The target is a response regulatory domain-containing protein from the Microgenomates group.

Target sequence: MKSILLVEDDLDIQTIYSQKLELEGYKVLLASDAHQGLSILKSDHQDLILLDIMLPGKINGFEFLEYIKKDEKLKNIPIIVLTNLDTEKESALRLGARDYLIKANTNLNEIVAKVKKYI

Starting nanobody, numbered sequentially along the chain: QVQLQESGGGLVQAGGSLRLSCAASGQLSEVLVMGWFRQAPGKEREFVALIRLLSGKTYYADSVQGRFTISRDNAETTVYLQMNSLKPEDTAVYYCAASEFIDARRPSNFDYWGQGTQVTVSS

Predicted structure:
Amino acid sequence: MKSILLVEDDLDIQTIYSQKLELEGYKVLLASDAHQGLSILKSDHQDLILLDIMLPGKINGFEFLEYIKKDEKLKNIPIIVLTNLDTEKESALRLGARDYLIKANTNLNEIVAKVKKYI
Amino acid sequence: QVQLQESGGGLVQAGGSLRLSCAASGQLSEVLVMGWFRQAPGKEREFVALIRLLSGKTYYADSVQGRFTISRDNAETTVYLQMNSLKPEDTAVYYCAASEFIDARRPSNFDYWGQGTQVTVSS
């Protein structure tokens, strides 16, 4: 069973996305900020990361992405950015994100299709 | 297809109240957000209020915060906009809208629209 880390601070979005992905047969772990996400990655293997780059706290989503892509054990985990910030696609892809989706115009079936593309 | 039907518009004196209703029908299983937008003559359509259907969480434009309340009937897919302390600047055509995107906030994020109902606030 493939495992997905969802890094997202909005509880409604956590619920909606995790429920849909679990129905599709994935295990979903939730983090509400980058620190929680890094902690999960230290202790648990993840096959894919869904990342909102607009995160609260001291570590922003770009710093999280950079950290993952510089770590020899984590850098090959596909990261899909899923966010409402629509100006940073080029930057996120340069840092190694595999895809960039805007939550305000991406439905649940499209999210599942993108996940299936990478795992 | 989703169909939206507004009702409740009309003429009201400044300081008065009005309640708009939006009845939704059709293929509603993927609708995650419903809300209200308004358009005054010569202006762009602007956000007024929205509600996430799963959680009931609500969002308001600053210009209506504290005066307008969005709500829904739990037994039906009807959404209401209670408008209190109305001002002449609230005069507009009010549109009900629905979206399958949980983070929809702008008109371009909404795929389904009602025909609009006129609200006129006289001074």

All structures and outcomes here are computed rather than measured, so real binding may differ.

## Variant 1: R52E

The R52E variant is predicted to bind far more weakly than the starting design, our reference until a variant beats it. In the reference, R52 in the binder's CDR2 loop forms salt bridges with the target's D10 and D12. With glutamate there, the model cannot place the binder reliably. The likely cause is that the swap removes both bridges and brings a negative charge up to two others.

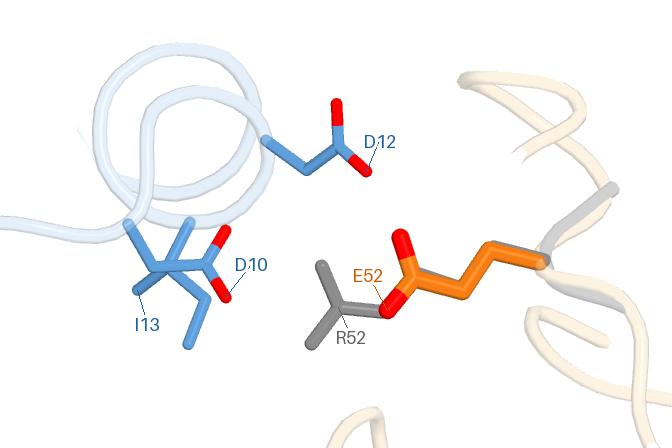
R52E laid onto the reference pose, with the old side chain in gray, the new one in orange and target residues D10, D12 and I13 in blue. These views use one predicted model apiece and draw its polar contacts as dashes; the text counts only contacts that most of the models share.

## Variant 2: R52N and N109I

The model says R52N with N109I greatly weakens the interface. Asparagine is too short and too neutral to copy the arginine's salt bridges. In CDR3, an isoleucine side chain cannot replace the hydrogen bond from binder N109 to the backbone of target A104. No dependable pose emerges, and either swap could be responsible.

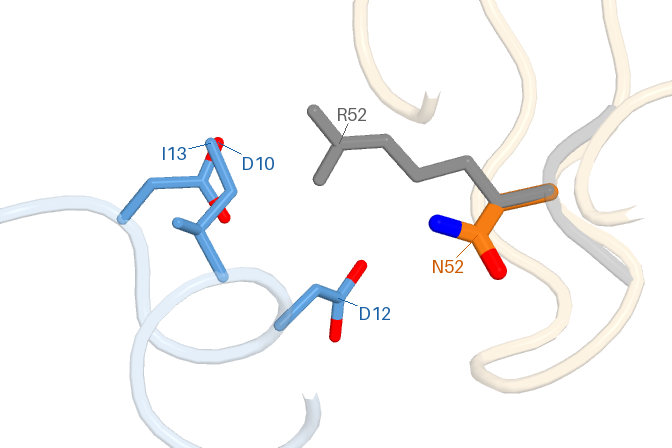
R52N laid onto the reference pose, beside target D10, D12 and I13.

## Variant 3: K57W

For K57W, predicted affinity declines from the reference. This CDR2 position only grazes target D12, whether it holds lysine or tryptophan, so the contacts do not explain the drop. Losing a positive charge near an acidic patch may play a part.

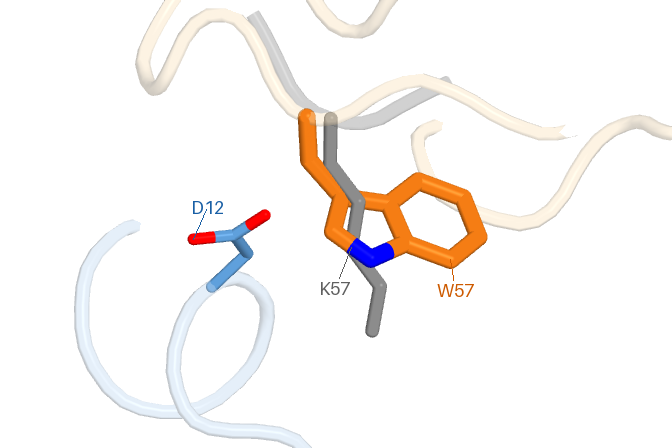
K57W and target D12.

## Variant 4: L54I and S55P

In this model, L54I with S55P appears to leave the binder worse at binding. In the reference CDR2, L54 rests against target I16 and S55 hydrogen-bonds to target D12. Proline has no hydroxyl and restricts the backbone, which could disturb the loop, but the variant's placement is uncertain and neither swap is tested alone.

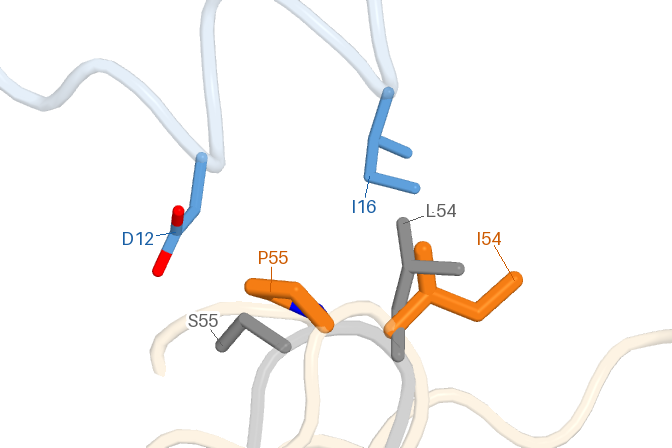
L54I and S55P with target D12 and I16.

## Variant 5: L54F and A104Y

With L54F and A104Y, modelled binding is much weaker than the reference's. Binder L54 normally meets target I16, while the binder's A104, in CDR3, just brushes the target's own A104. Both swaps add aromatic bulk that the loops may struggle to accommodate, though there is no trustworthy pose to check this against.

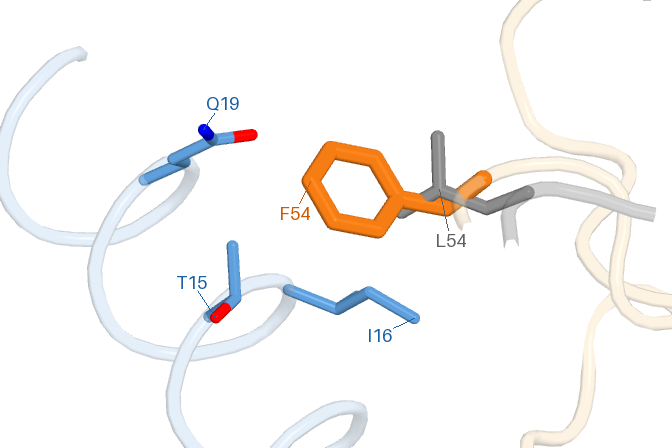
L54F with target T15, I16 and Q19.

## Variant 6: R106K

According to the model, R106K leaves the interface about as strong as before. Neither arginine nor lysine makes a lasting target contact from this CDR3 position, and the charge is unchanged, which probably explains the indifference. The swap is not carried forward.

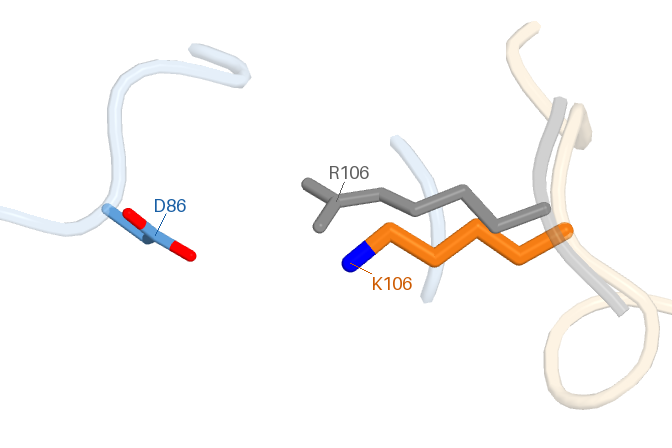
R106K and target D86.

## Variant 7: E100R and F101Y

Expected affinity falls with E100R and F101Y. In the reference CDR3, E100 leans on target N107, and F101 lies along the target stretch from A104 to N107. One swap reverses a charge and the other adds a hydroxyl to the ring. Either might upset that fit, but the model settles on no clear arrangement.

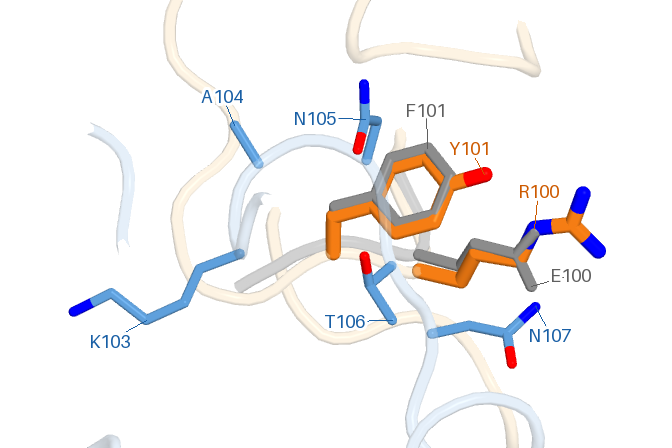
E100R and F101Y with target residues K103 through N107.

## Variant 8: E30I and A104F

E30I with A104F appears to make the binder far worse at binding in the model, which cannot position it with confidence. In the reference, E30 in CDR1 only skims target N109, and binder A104 hardly reaches the target. A second large drop involving an aromatic at binder position 104 hints that it needs to stay small, although another swap is present both times.

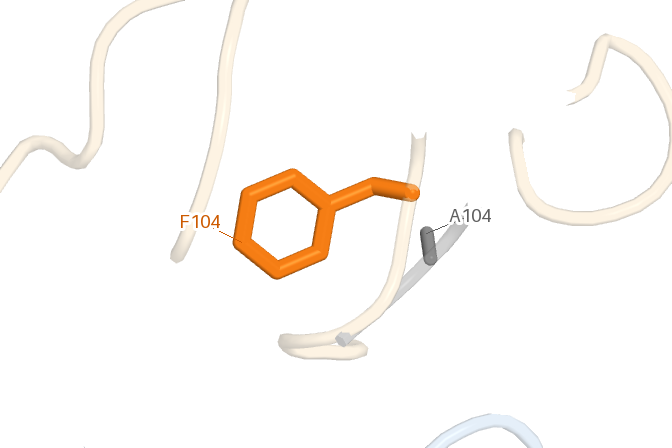
The binder's A104F swap, with no target residue close enough to draw.

## Variant 9: K57R and F101N

The variant carrying K57R and F101N is predicted to bind more strongly, and it becomes the reference. Where F101 lay along target A104 to N107, N101 keeps the A104 contact and hydrogen-bonds to the backbone of target K103 and A104. R57 makes only glancing contact with target D10 and D12.

Elsewhere, binder N109 gains a hydrogen bond to target N105, binder D103 trades packing against target N84 for I13, and binder E100 loses its contact with target N107. The new hydrogen bonds are a plausible source of the gain, but the two swaps cannot be credited separately.

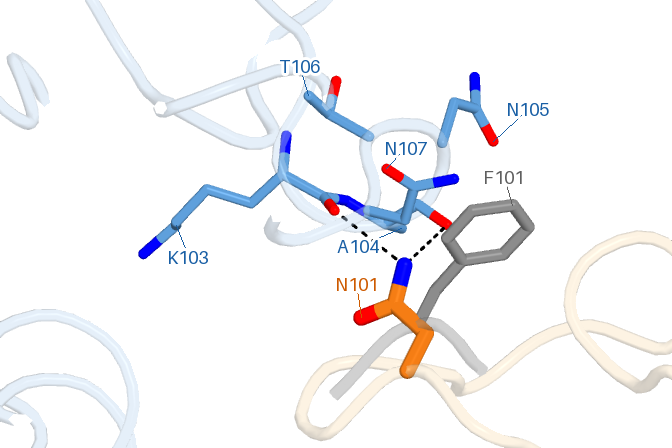
F101N with target residues K103 through N107.

## Variant 10: L54V and N109Q

The model says L54V with N109Q strengthens the interface, so both swaps join the reference. Binder L54 touched target T15 and I16, whereas the shorter valine sits against D12 and I16. Binder Q109 gives up the hydrogen bond to the backbone of target A104, but still touches that residue and bonds to target N105.

The rest of CDR3 adjusts too. Its N101 gains contact with target T106 and moves a backbone hydrogen bond from target K103 to N107, while its D103 shifts from target I13 back to N84. The benefit may lie in this overall resettling, with each swap's share unknown.

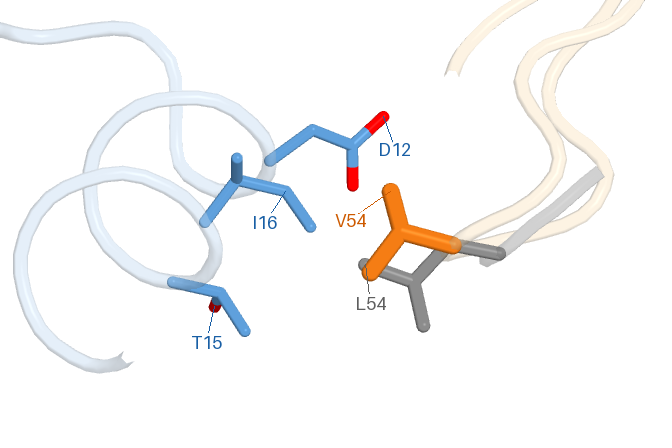
L54V with target D12, T15 and I16.

## Variant 11: R52K and R57G

Computed affinity drops steeply with R52K and R57G, and no convincing pose remains. CDR2 loses two arginines: R52, which bridges target D10 and D12, and R57, which lightly touches D12. Lysine may be a poor stand-in despite its charge, or glycine may loosen the loop.

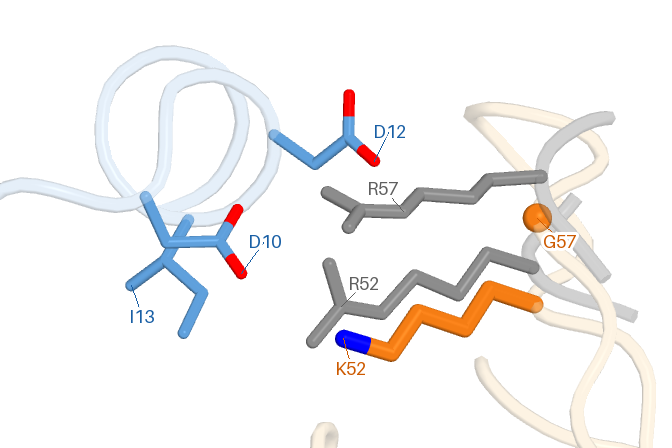
R52K and R57G with target D10, D12 and I13.

## Variant 12: R52Y and I102F

In the model, R52Y with I102F leaves the binder much less able to bind, and its position is unresolved. Tyrosine cannot form the salt bridges to target D10 and D12. In CDR3, I102 normally nestles against target I13 and Y17, where phenylalanine may be too large, but losing R52 could account for the result by itself.

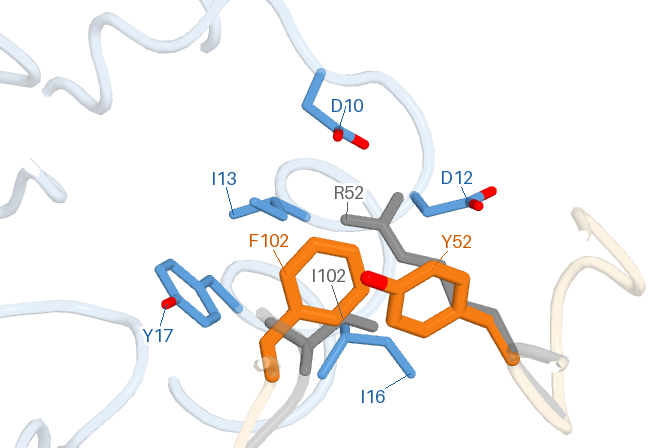
R52Y and I102F laid onto the reference pose, with target D10, D12, I13, I16 and Y17.

## Variant 13: R52K

With R52K alone, predicted binding is far weaker than the reference's. Lysine scarcely reaches target D10 and D12, both salt bridges disappear, and binder V54 loses its contact with D12. Positive charge is apparently not enough. Arginine is longer, and its flat guanidinium group offers several hydrogen bond donors, which probably lets it hold both carboxylates at once.

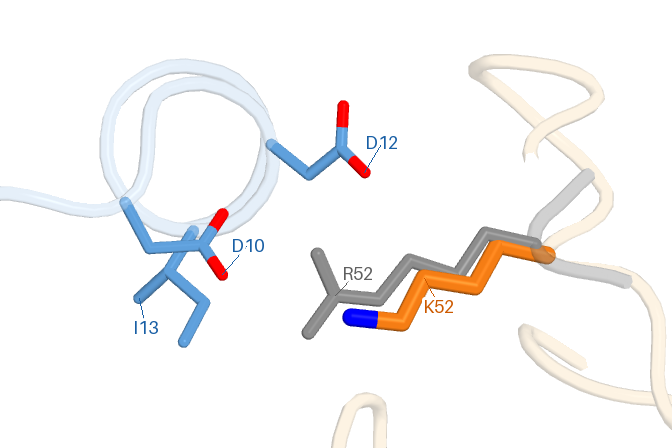
R52K with target D10, D12 and I13.

## Variant 14: L32I and R52Q

The model finds that L32I with R52Q severely weakens the interface and gives no reliable pose. L32 in CDR1 normally makes hydrophobic contact with target I16 and L108. Neutral glutamine cannot replace the salt bridges of R52, which likely suffices to explain the loss, so we learn little about L32I.

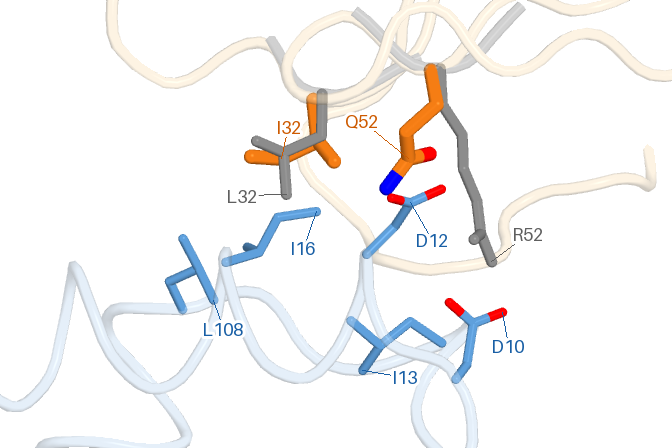
L32I and R52Q with target D10, D12, I13, I16 and L108.

## Variant 15: N101K

Predicted affinity improves with N101K, and the swap is kept. Binder N101 hydrogen-bonded to the backbone of target A104 and N107 and lay against A104 to T106. Lysine loses those bonds but runs along the whole stretch from A104 to N107. Its long, flexible chain may follow this surface better. The original phenylalanine touched the same residues, however, so contacts alone do not fully explain the gain.

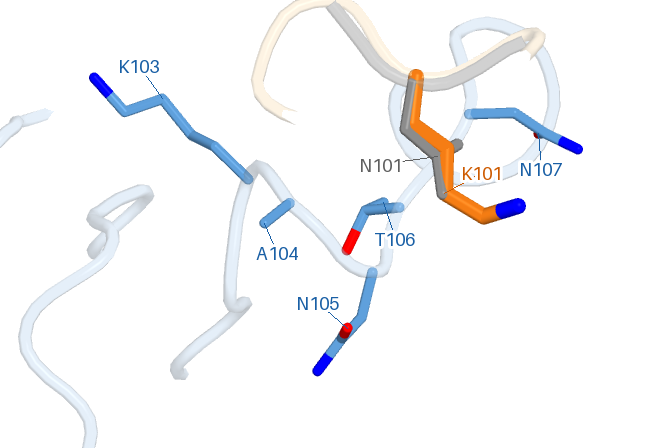
N101K with target residues K103 through N107.

## What the predictions favor

The best design is variant 15, which carries L54V, K57R, F101K and N109Q relative to the start and is predicted to bind far better than it.

Final sequence: QVQLQESGGGLVQAGGSLRLSCAASGQLSEVLVMGWFRQAPGKEREFVALIRLVSGRTYYADSVQGRFTISRDNAETTVYLQMNSLKPEDTAVYYCAASEKIDARRPSQFDYWGQGTQVTVSS

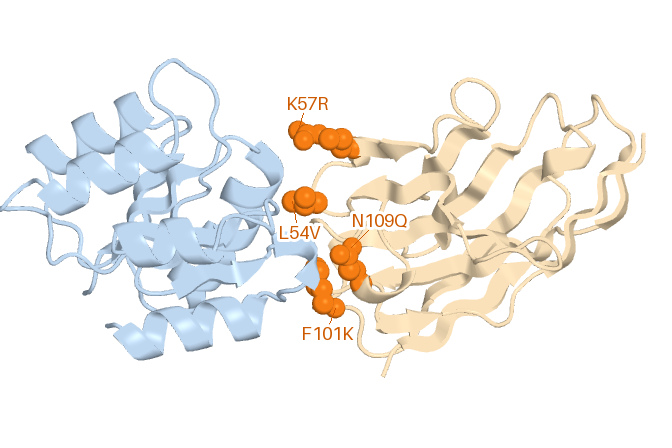
The final complex, with the target in pale blue, the binder in pale orange and side chains that differ from the start as orange spheres.

Above all, the predictions favor arginine at binder position 52, facing target D10 and D12, with binder S55 adding a hydrogen bond to D12. Hydrophobic side chains cover the neighbouring helical surface: binder L32 meets target I16 and L108, V54 meets I16, and I102 meets I13 and Y17. Binder D103, never varied, forms a salt bridge with target K103 and a hydrogen bond with N84, despite lying near the target's acidic D10.

Along target A104 to N107, the model prefers lysine to asparagine at binder position 101. A polar amide at binder 109 bonds to target N105, and binder E30 bonds to target N109. The binder's V54, R57 and Q109 are supported only as members of paired swaps.

The clearest thing to avoid is replacing R52, even with lysine. Tryptophan at binder position 57 is also disfavored, and paired swaps suggest caution with proline at 55 and aromatic bulk at 54 or 104.